# Variants of a helical minibinder against Pseudomonas prophage PssSM-02

A tryptophan, flanked by aspartates one helical turn to either side, marks the binding site on the target, a protein sequence from the Pseudomonas prophage PssSM-02. The site is mostly helical and mixes aliphatic and charged side chains. The binder is a 72-residue protein with three helices. All structures and effects on binding described here are computed, and none is measured experimentally.

Target sequence: MGQRQTQILKHDLKAVAEDLKWASVDLVQIAERLRGTENESDAWAILRIVGVLINGEDRLSKYAAEVKSGRIARSKA

Starting binder: SLRRLERHLERFERALDAGDLEEAMVMALRVRQASVDAAAEPGEGPEELEFARSRLRRSYRRLGLEPERRSQ

Predicted complex (target, then binder):
Amino acid sequence: MGQRQTQILKHDLKAVAEDLKWASVDLVQIAERLRGTENESDAWAILRIVGVLINGEDRLSKYAAEVKSGRIARSKA
Amino acid sequence: SLRRLERHLERFERALDAGDLEEAMVMALRVRQASVDAAAEPGEGPEELEFARSRLRRSYRRLGLEPERRSQ
């Protein structure tokens, strides 16, 4: 991947991580509306999904930081 | 429904595990689109949804993608 494409990828990863943060916000609000209703089991399922989104946001941000070096490298690198 | 969101999330996680960052970004936008669509409820102000949809269209355009078509 060329240097220009690397910068575009890094920027896109950061932007998409932000999109996941907004998805988390939206889903939390939906879960809050469902709490105390007959659909409360859906609220719990949504909160589990939010947990995955938060982890995904972190993983994308880590990849964005690592892309510029041309090494994947582990968070361990 | 939550089923669609969960399917997209599974593919997102698989793509991250495989290091397929472009696939991961596609699936992340699919997840965001599903969350925006789920937030559309009777009584919600359409301006808030339109702002969210506009940002999503911009994200799709940046990646050269088309939004996923919703079932009617």
């Amino acid at each position: 991947m060329g240097q220009r494409q690397t910068q575009i990828l890094k920027h896109d990863l950061k932007a998409v991580a932000e999109d996941l943060k907004w998805a988390s916000v939206d889903l939390v609000q939906i879960a809050e509306r469902l709490r105390g209703t007959e659909n409360e089991s859906d609220a719990w399922a949504i909160l589990r999904i939010v947990g995955v989104l938060i982890n995904g946001e972190d993983r994308l941000s880590k990849y964005a930081a690592e892309v510029k070096s041309g090494r994947i490298a582990r968070s361990k690198a | 429904s939550l089923r669609r969101l969960e399917r997209h999330l599974e593919r997102f996680e698989r793509a991250l595990d495989a290091g397929d960052l472009e696939e991961a970004m596609v699936m992340a936008l699919r997840v965001r689109q599903a969350s925006v669509d789920a937030a559309a409820e009777p009584g919600e102000g359409p301006e808030e949804l339109e702002f969210a949809r506009s940002r999503l269209r911009r994200s799709y355009r940046r990646l050269g993608l088309e939004p996923e078509r919703r079932s009617q």

Mutations are always in the binder. Each variant is made from, and compared with, the running best, which is initially the starting design.

## 1. Leu49→Val

Binder Leu49, on the third helix, has no stable contact with the target. Shortening it to valine is predicted to be neutral, and the starting design remains the running best. Valine makes no lasting contact either, which probably explains the indifference.

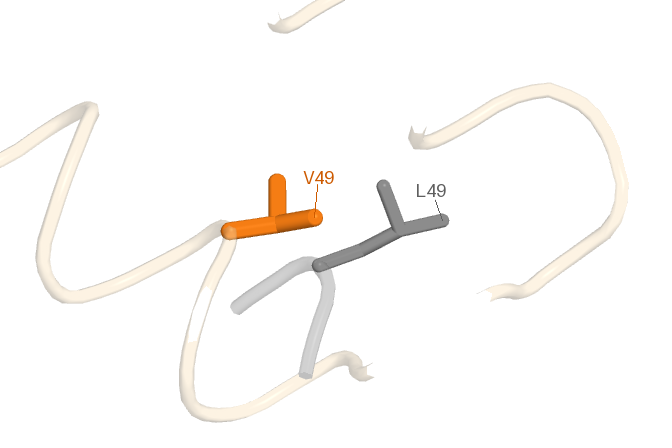
Leu49→Val, with the old side chain in gray and the new in orange; target residues, blue in other close-ups, are too distant to appear. In every panel, a dashed line is a polar contact in that particular model; the text goes by what most predictions agree on, which may be fewer bonds.

## 2. Ser59→His

Binder Ser59, also on the third helix, hydrogen-bonds to target Asp19. With histidine, predicted affinity decreases, and the mutation is dropped. The variant cannot be placed reliably on the target. The ring may be too bulky for a spot where a small hydroxyl reaches the carboxylate.

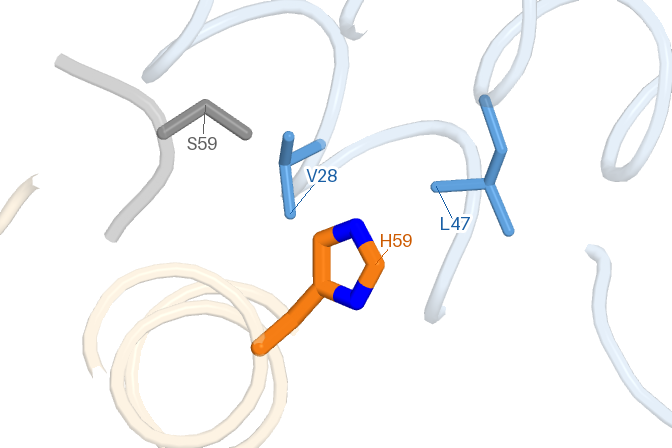
Ser59→His with target Val28 and Leu47, the old binder superimposed on the new pose.

## 3. Ser35→Arg

On the second helix, binder Ser35 rests against target Ala23 and Leu27. Arginine is predicted to be strongly deleterious and is not kept. No trustworthy binding arrangement emerges, plausibly because a long, charged side chain is hard to accommodate against this nonpolar patch.

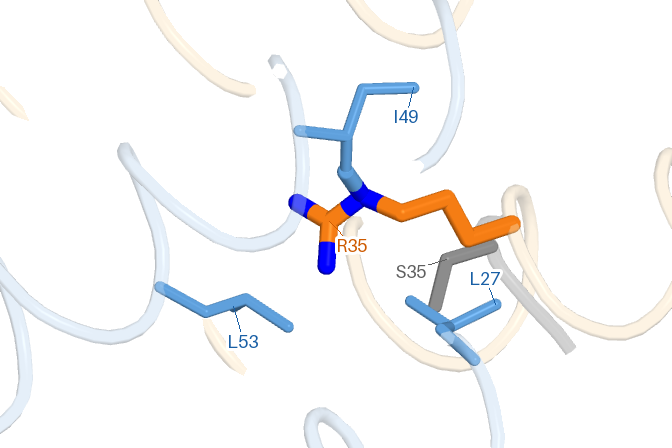
Ser35→Arg with target Leu27, Ile49 and Leu53, the old binder superimposed on the new pose.

## 4. Ala39→Leu and Pro42→Arg

Near the end of the second helix, binder Ala39 only grazes target Ile30 and Arg33, while binder Pro42 has no consistent partner. The double mutant comes out ahead in the prediction and becomes the running best.

The leucine lies against target Asp26 and Ile30, and the arginine also reaches that isoleucine. Binder Phe51 gains contact with target Trp22, although binder Arg62 loses its salt bridge to target Asp12. Fuller coverage of the isoleucine may help, as may removing a proline from a helix, but the effects cannot be separated here.

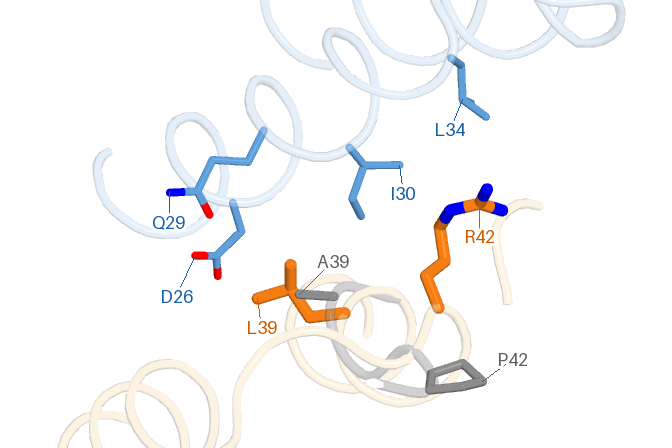
Ala39→Leu and Pro42→Arg with target Asp26, Gln29, Ile30 and Leu34.

## 5. Glu13→Arg and Ser59→Ala

Binder Glu13, on the first helix, touches target Val52, and binder Ser59 hydrogen-bonds to target Asp19. Together the mutations are expected to hurt, so neither is retained.

Arginine keeps the valine contact, but alanine merely brushes the aspartate. Other binder residues lose contacts with target Asp19, Trp22 and Ala23. The missing hydrogen bond is a plausible cause, though the charge reversal could contribute.

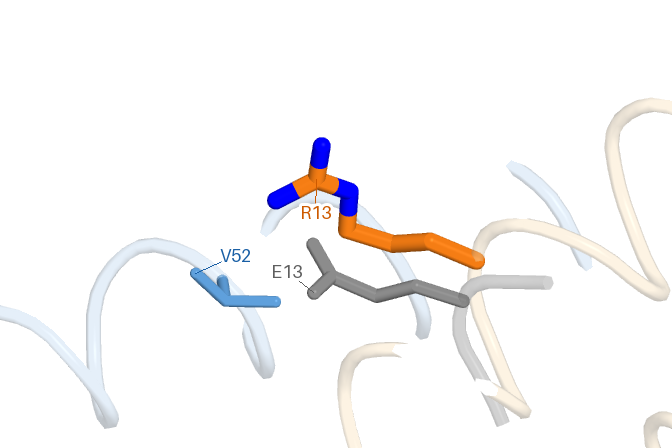
Glu13→Arg beside target Val52.

## 6. Arg32→Trp

Binder Arg32, midway along the second helix, lies across target Asp19, Trp22 and Ala23 and forms a salt bridge with target Asp26. Predicted affinity increases with tryptophan, which is carried forward.

The indole contacts target Asp19 and Ala23, and the binder shifts. Binder Phe12, Leu16 and Leu39 gain contacts with target Val52, Leu60 and Ile46, respectively, while some other first-helix contacts disappear. The broad ring and the adjusted fit apparently outweigh the lost salt bridge.

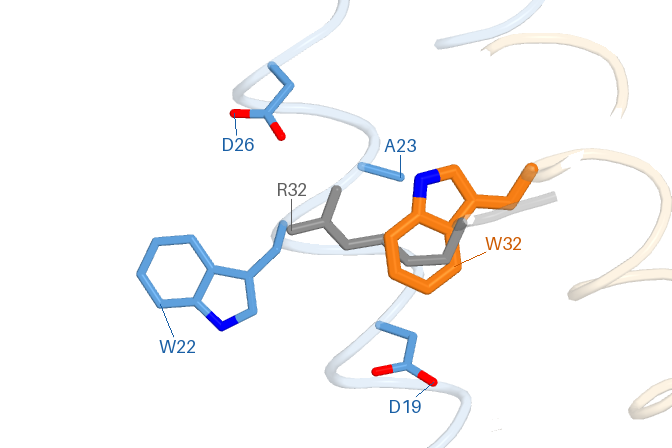
Arg32→Trp with target Asp19, Trp22, Ala23 and Asp26.

## 7. Arg55→Val

Binder Arg55 extends from the third helix to lie against target Trp22. The valine variant comes out far behind in the prediction and is discarded. Valine only skims target Asp19, and binder Phe12 loses target Val52. A short, branched side chain probably cannot replace arginine's reach to the indole or its positive charge near the aspartate.

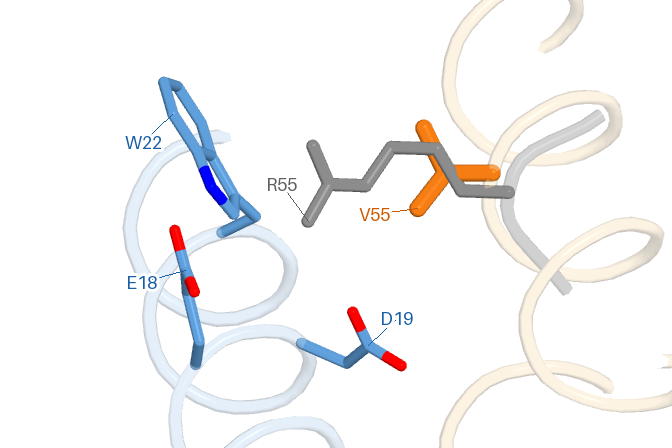
Arg55→Val with target Glu18, Asp19 and Trp22.

## 8. Glu13→Trp

In the running best, binder Glu13 makes only marginal contact with target Val52. Tryptophan is predicted to be very harmful, so glutamate stays. The ring settles against target Asn55, while binder Phe12 parts from target Val52. Its bulk may disturb the seating of the first helix while gaining only a polar neighbor.

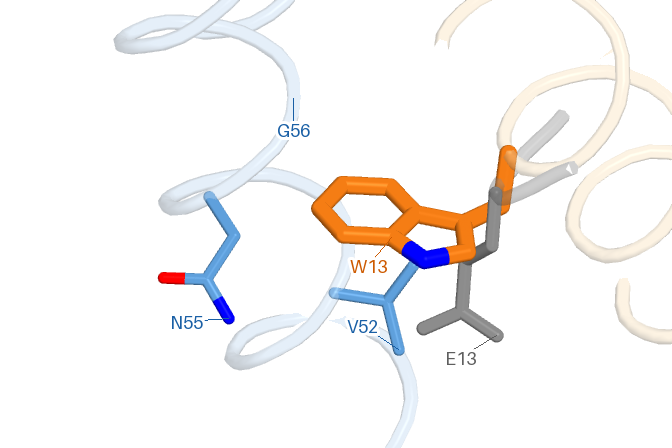
Glu13→Trp with target Val52, Asn55 and Gly56.

## 9. Met25→Ala and Arg55→Val

Binder Met25, on the second helix, spans target Asp12, Leu13 and Val16, and binder Arg55 meets target Trp22. Predicted affinity decreases sharply, and the running best is unchanged.

In a shifted pose, alanine retains only target Leu13, and valine meets target Asp19 and Ala23. Binder Phe12 exchanges target Leu20 and Val52 for target Leu53. Because Arg55→Val alone carries a large predicted penalty, the cost of trimming the methionine remains unknown.

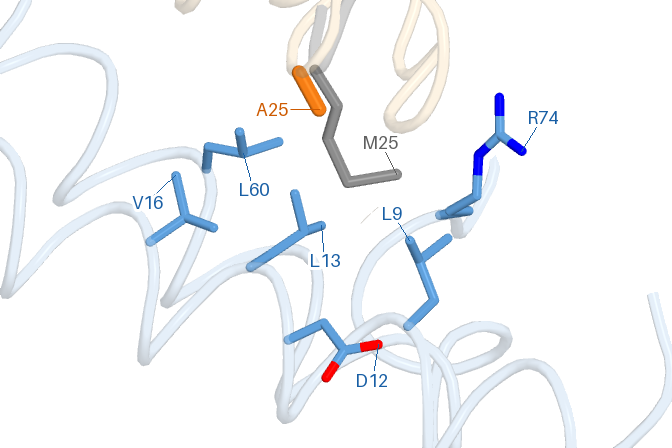
Met25→Ala with nearby target residues, including Asp12, Leu13 and Val16.

## 10. Leu16→Lys and Glu44→Pro

Binder Leu16, on the first helix, sits against target Arg59 and Leu60 and makes backbone hydrogen bonds with target Arg59 and Tyr63. Binder Glu44, in a loop, touches target Leu34. The pair of mutations is expected to hurt badly and is set aside.

The modelled pose is too uncertain to assign contacts. Lysine may be repelled by the target arginine, or proline may distort the loop, and neither can be singled out.

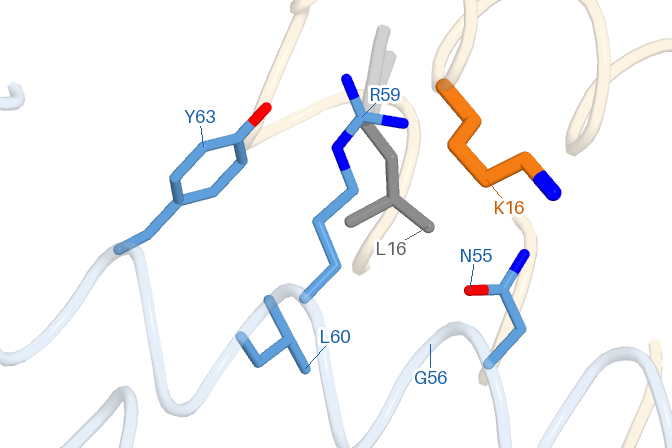
Leu16→Lys with target Asn55, Gly56, Arg59, Leu60 and Tyr63.

## 11. Ser35→Trp

Binder Ser35 now has only glancing contact with target Leu27 and Ile49. Tryptophan is predicted to be deleterious, and serine is retained. The ring engages both residues more fully, but binder Phe12 loses target Leu20. Taken with the arginine variant, this suggests that the position has limited room, even for a largely nonpolar side chain.

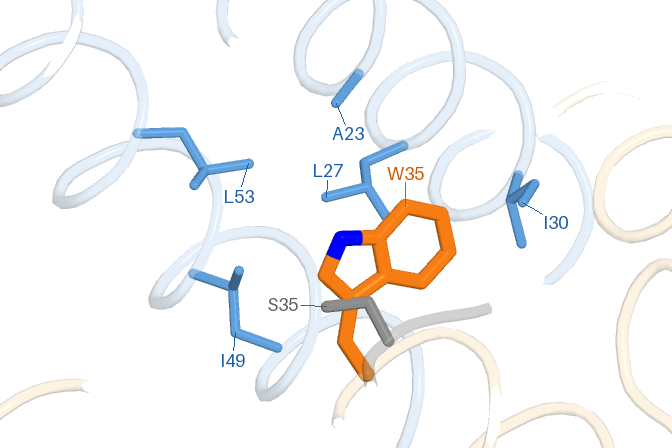
Ser35→Trp with target Ala23, Leu27, Ile30, Ile49 and Leu53.

## 12. Leu49→Val

This mutation recurs in a new setting, with binder Leu49 now touching target Ile30. Here it is predicted to be beneficial, and the variant becomes the running best.

Valine has no persistent target contact, but binder Leu21 gains target Leu9 and binder Glu44 gains target Asp42. These contacts do not clearly explain the result. Since the same mutation is neutral in the starting design, its effect seems indirect and dependent on the mutations acquired since.

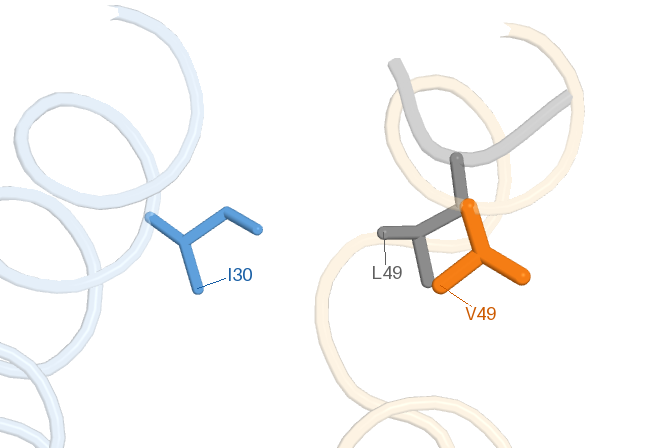
Leu49→Val beside target Ile30.

## 13. Glu48→Asp

Binder Glu48, on the third helix, runs alongside target Asp26 and Ile30 and forms a salt bridge with target Arg33. Aspartate comes out far behind in the prediction and is not adopted.

The salt bridge survives, but both packing contacts vanish, and binder Glu44 loses target Leu34. With the charge unchanged, glutamate's extra methylene appears to matter, letting it pack and pair at once.

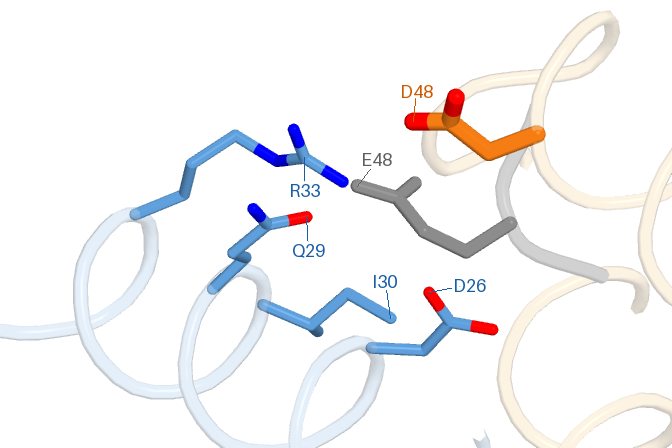
Glu48→Asp with target Asp26, Gln29, Ile30 and Arg33.

## 14. Arg42→Pro

Binder Arg42 now lies against target Asp42 and forms a salt bridge with it. Restoring the original proline is predicted to be strongly harmful, so arginine remains.

Proline holds no steady contact, and neighboring binder Glu44 loses target Leu34 and Asp42. This single reversal supports a role for the arginine in the current background. It probably supplies a complementary charge, while proline may also strain the helix end.

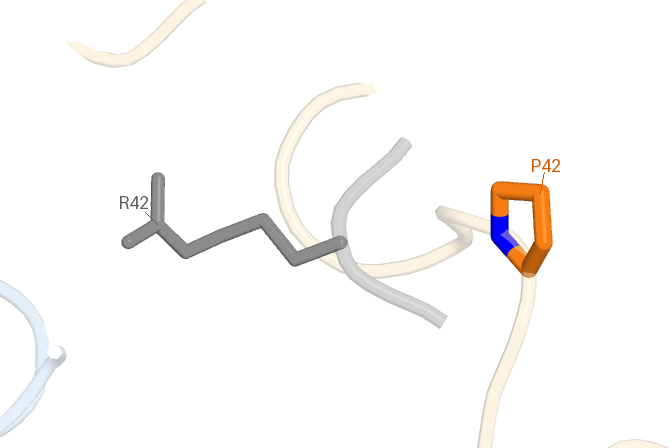
Arg42→Pro, with the old binder superimposed on the new pose and no target residue near enough to draw.

## 15. Phe12→Tyr

Binder Phe12, on the first helix, nestles among target Leu20, Val52 and Gly56. Adding a hydroxyl is expected to hurt, and phenylalanine is kept. Tyrosine holds only the valine contact. Binder Leu16 also loses its backbone hydrogen bond with target Arg59, and binder Glu22 its salt bridge with target Arg74. The polar tip probably fits poorly in this nonpolar patch.

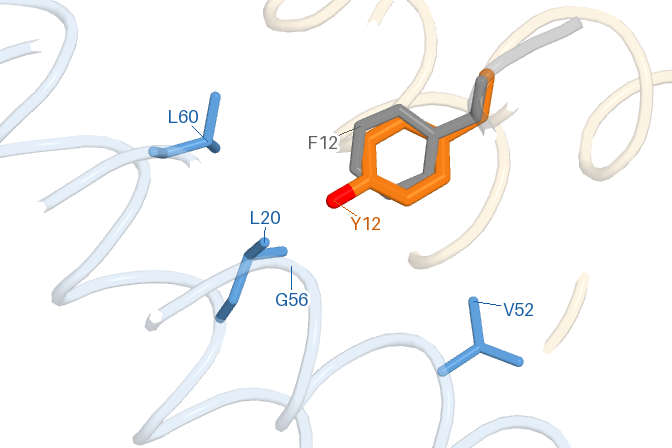
Phe12→Tyr with target Leu20, Val52, Gly56 and Leu60.

## 16. Glu44→Tyr

Binder Glu44 touches target Leu34 and Asp42, which places two negative charges close together. Tyrosine is predicted to be harmless but brings no clear gain, so the running best stands.

Tyrosine keeps both contacts, removes the like-charge pairing and hydrogen-bonds to target Asn39 and Asp42. However, packing is lost between binder Arg42 and target Asp42, and between binder Leu21 and target Leu9. The gains and losses may cancel.

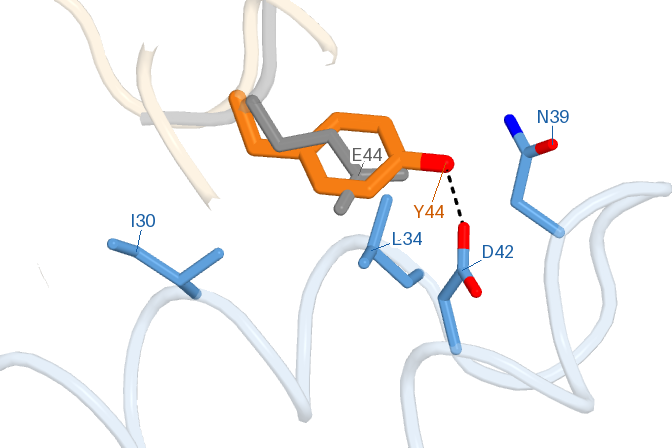
Glu44→Tyr with target Ile30, Leu34, Asn39 and Asp42.

## The final design and the target's preferences

The best design overall is variant 12, which carries Arg32→Trp, Ala39→Leu, Pro42→Arg and Leu49→Val. It comes out far ahead of the start in the prediction, and its interface is modelled with confidence.

Final binder: SLRRLERHLERFERALDAGDLEEAMVMALRVWQASVDALAERGEGPEEVEFARSRLRRSYRRLGLEPERRSQ

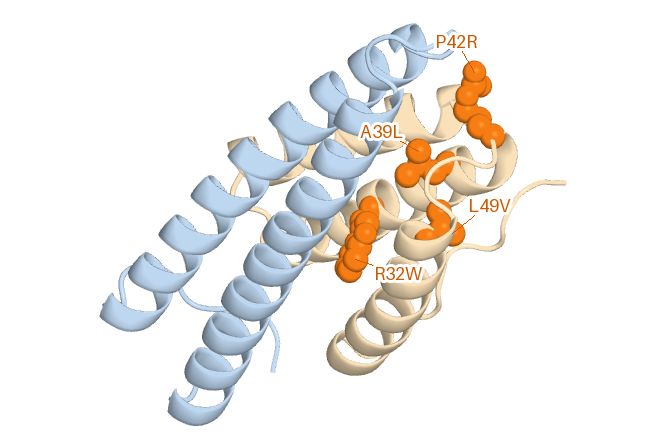
The final complex, with the target in pale blue, the binder in pale orange and side chains that differ from the start as orange spheres.

The predictions favor nonpolar packing along the target helices. Binder position 12 prefers phenylalanine to tyrosine against target Leu20, Val52 and Gly56, and binder position 32 prefers tryptophan to arginine over target Asp19 and Ala23. Binder Leu16, Met25 and Leu39 extend this surface, although no variant isolates their contributions.

Among polar contacts, the predictions favor complementary charges with enough reach. Binder Arg55 pairs with target Asp19 while lying on target Trp22, binder Glu48 pairs with target Arg33 while covering target Ile30, and binder Arg42 pairs with target Asp42. Serine is preferred to the bulkier residues tried at binder positions 35 and 59, and at the latter it hydrogen-bonds to target Asp19. Binder position 44 accepts glutamate or tyrosine, while the benefit of valine at 49 depends on the background.

On the same computed evidence, a binder should avoid large side chains at 35 and 59, tryptophan at 13, a ring hydroxyl at 12, proline at 42, and shortened side chains at 48 and 55.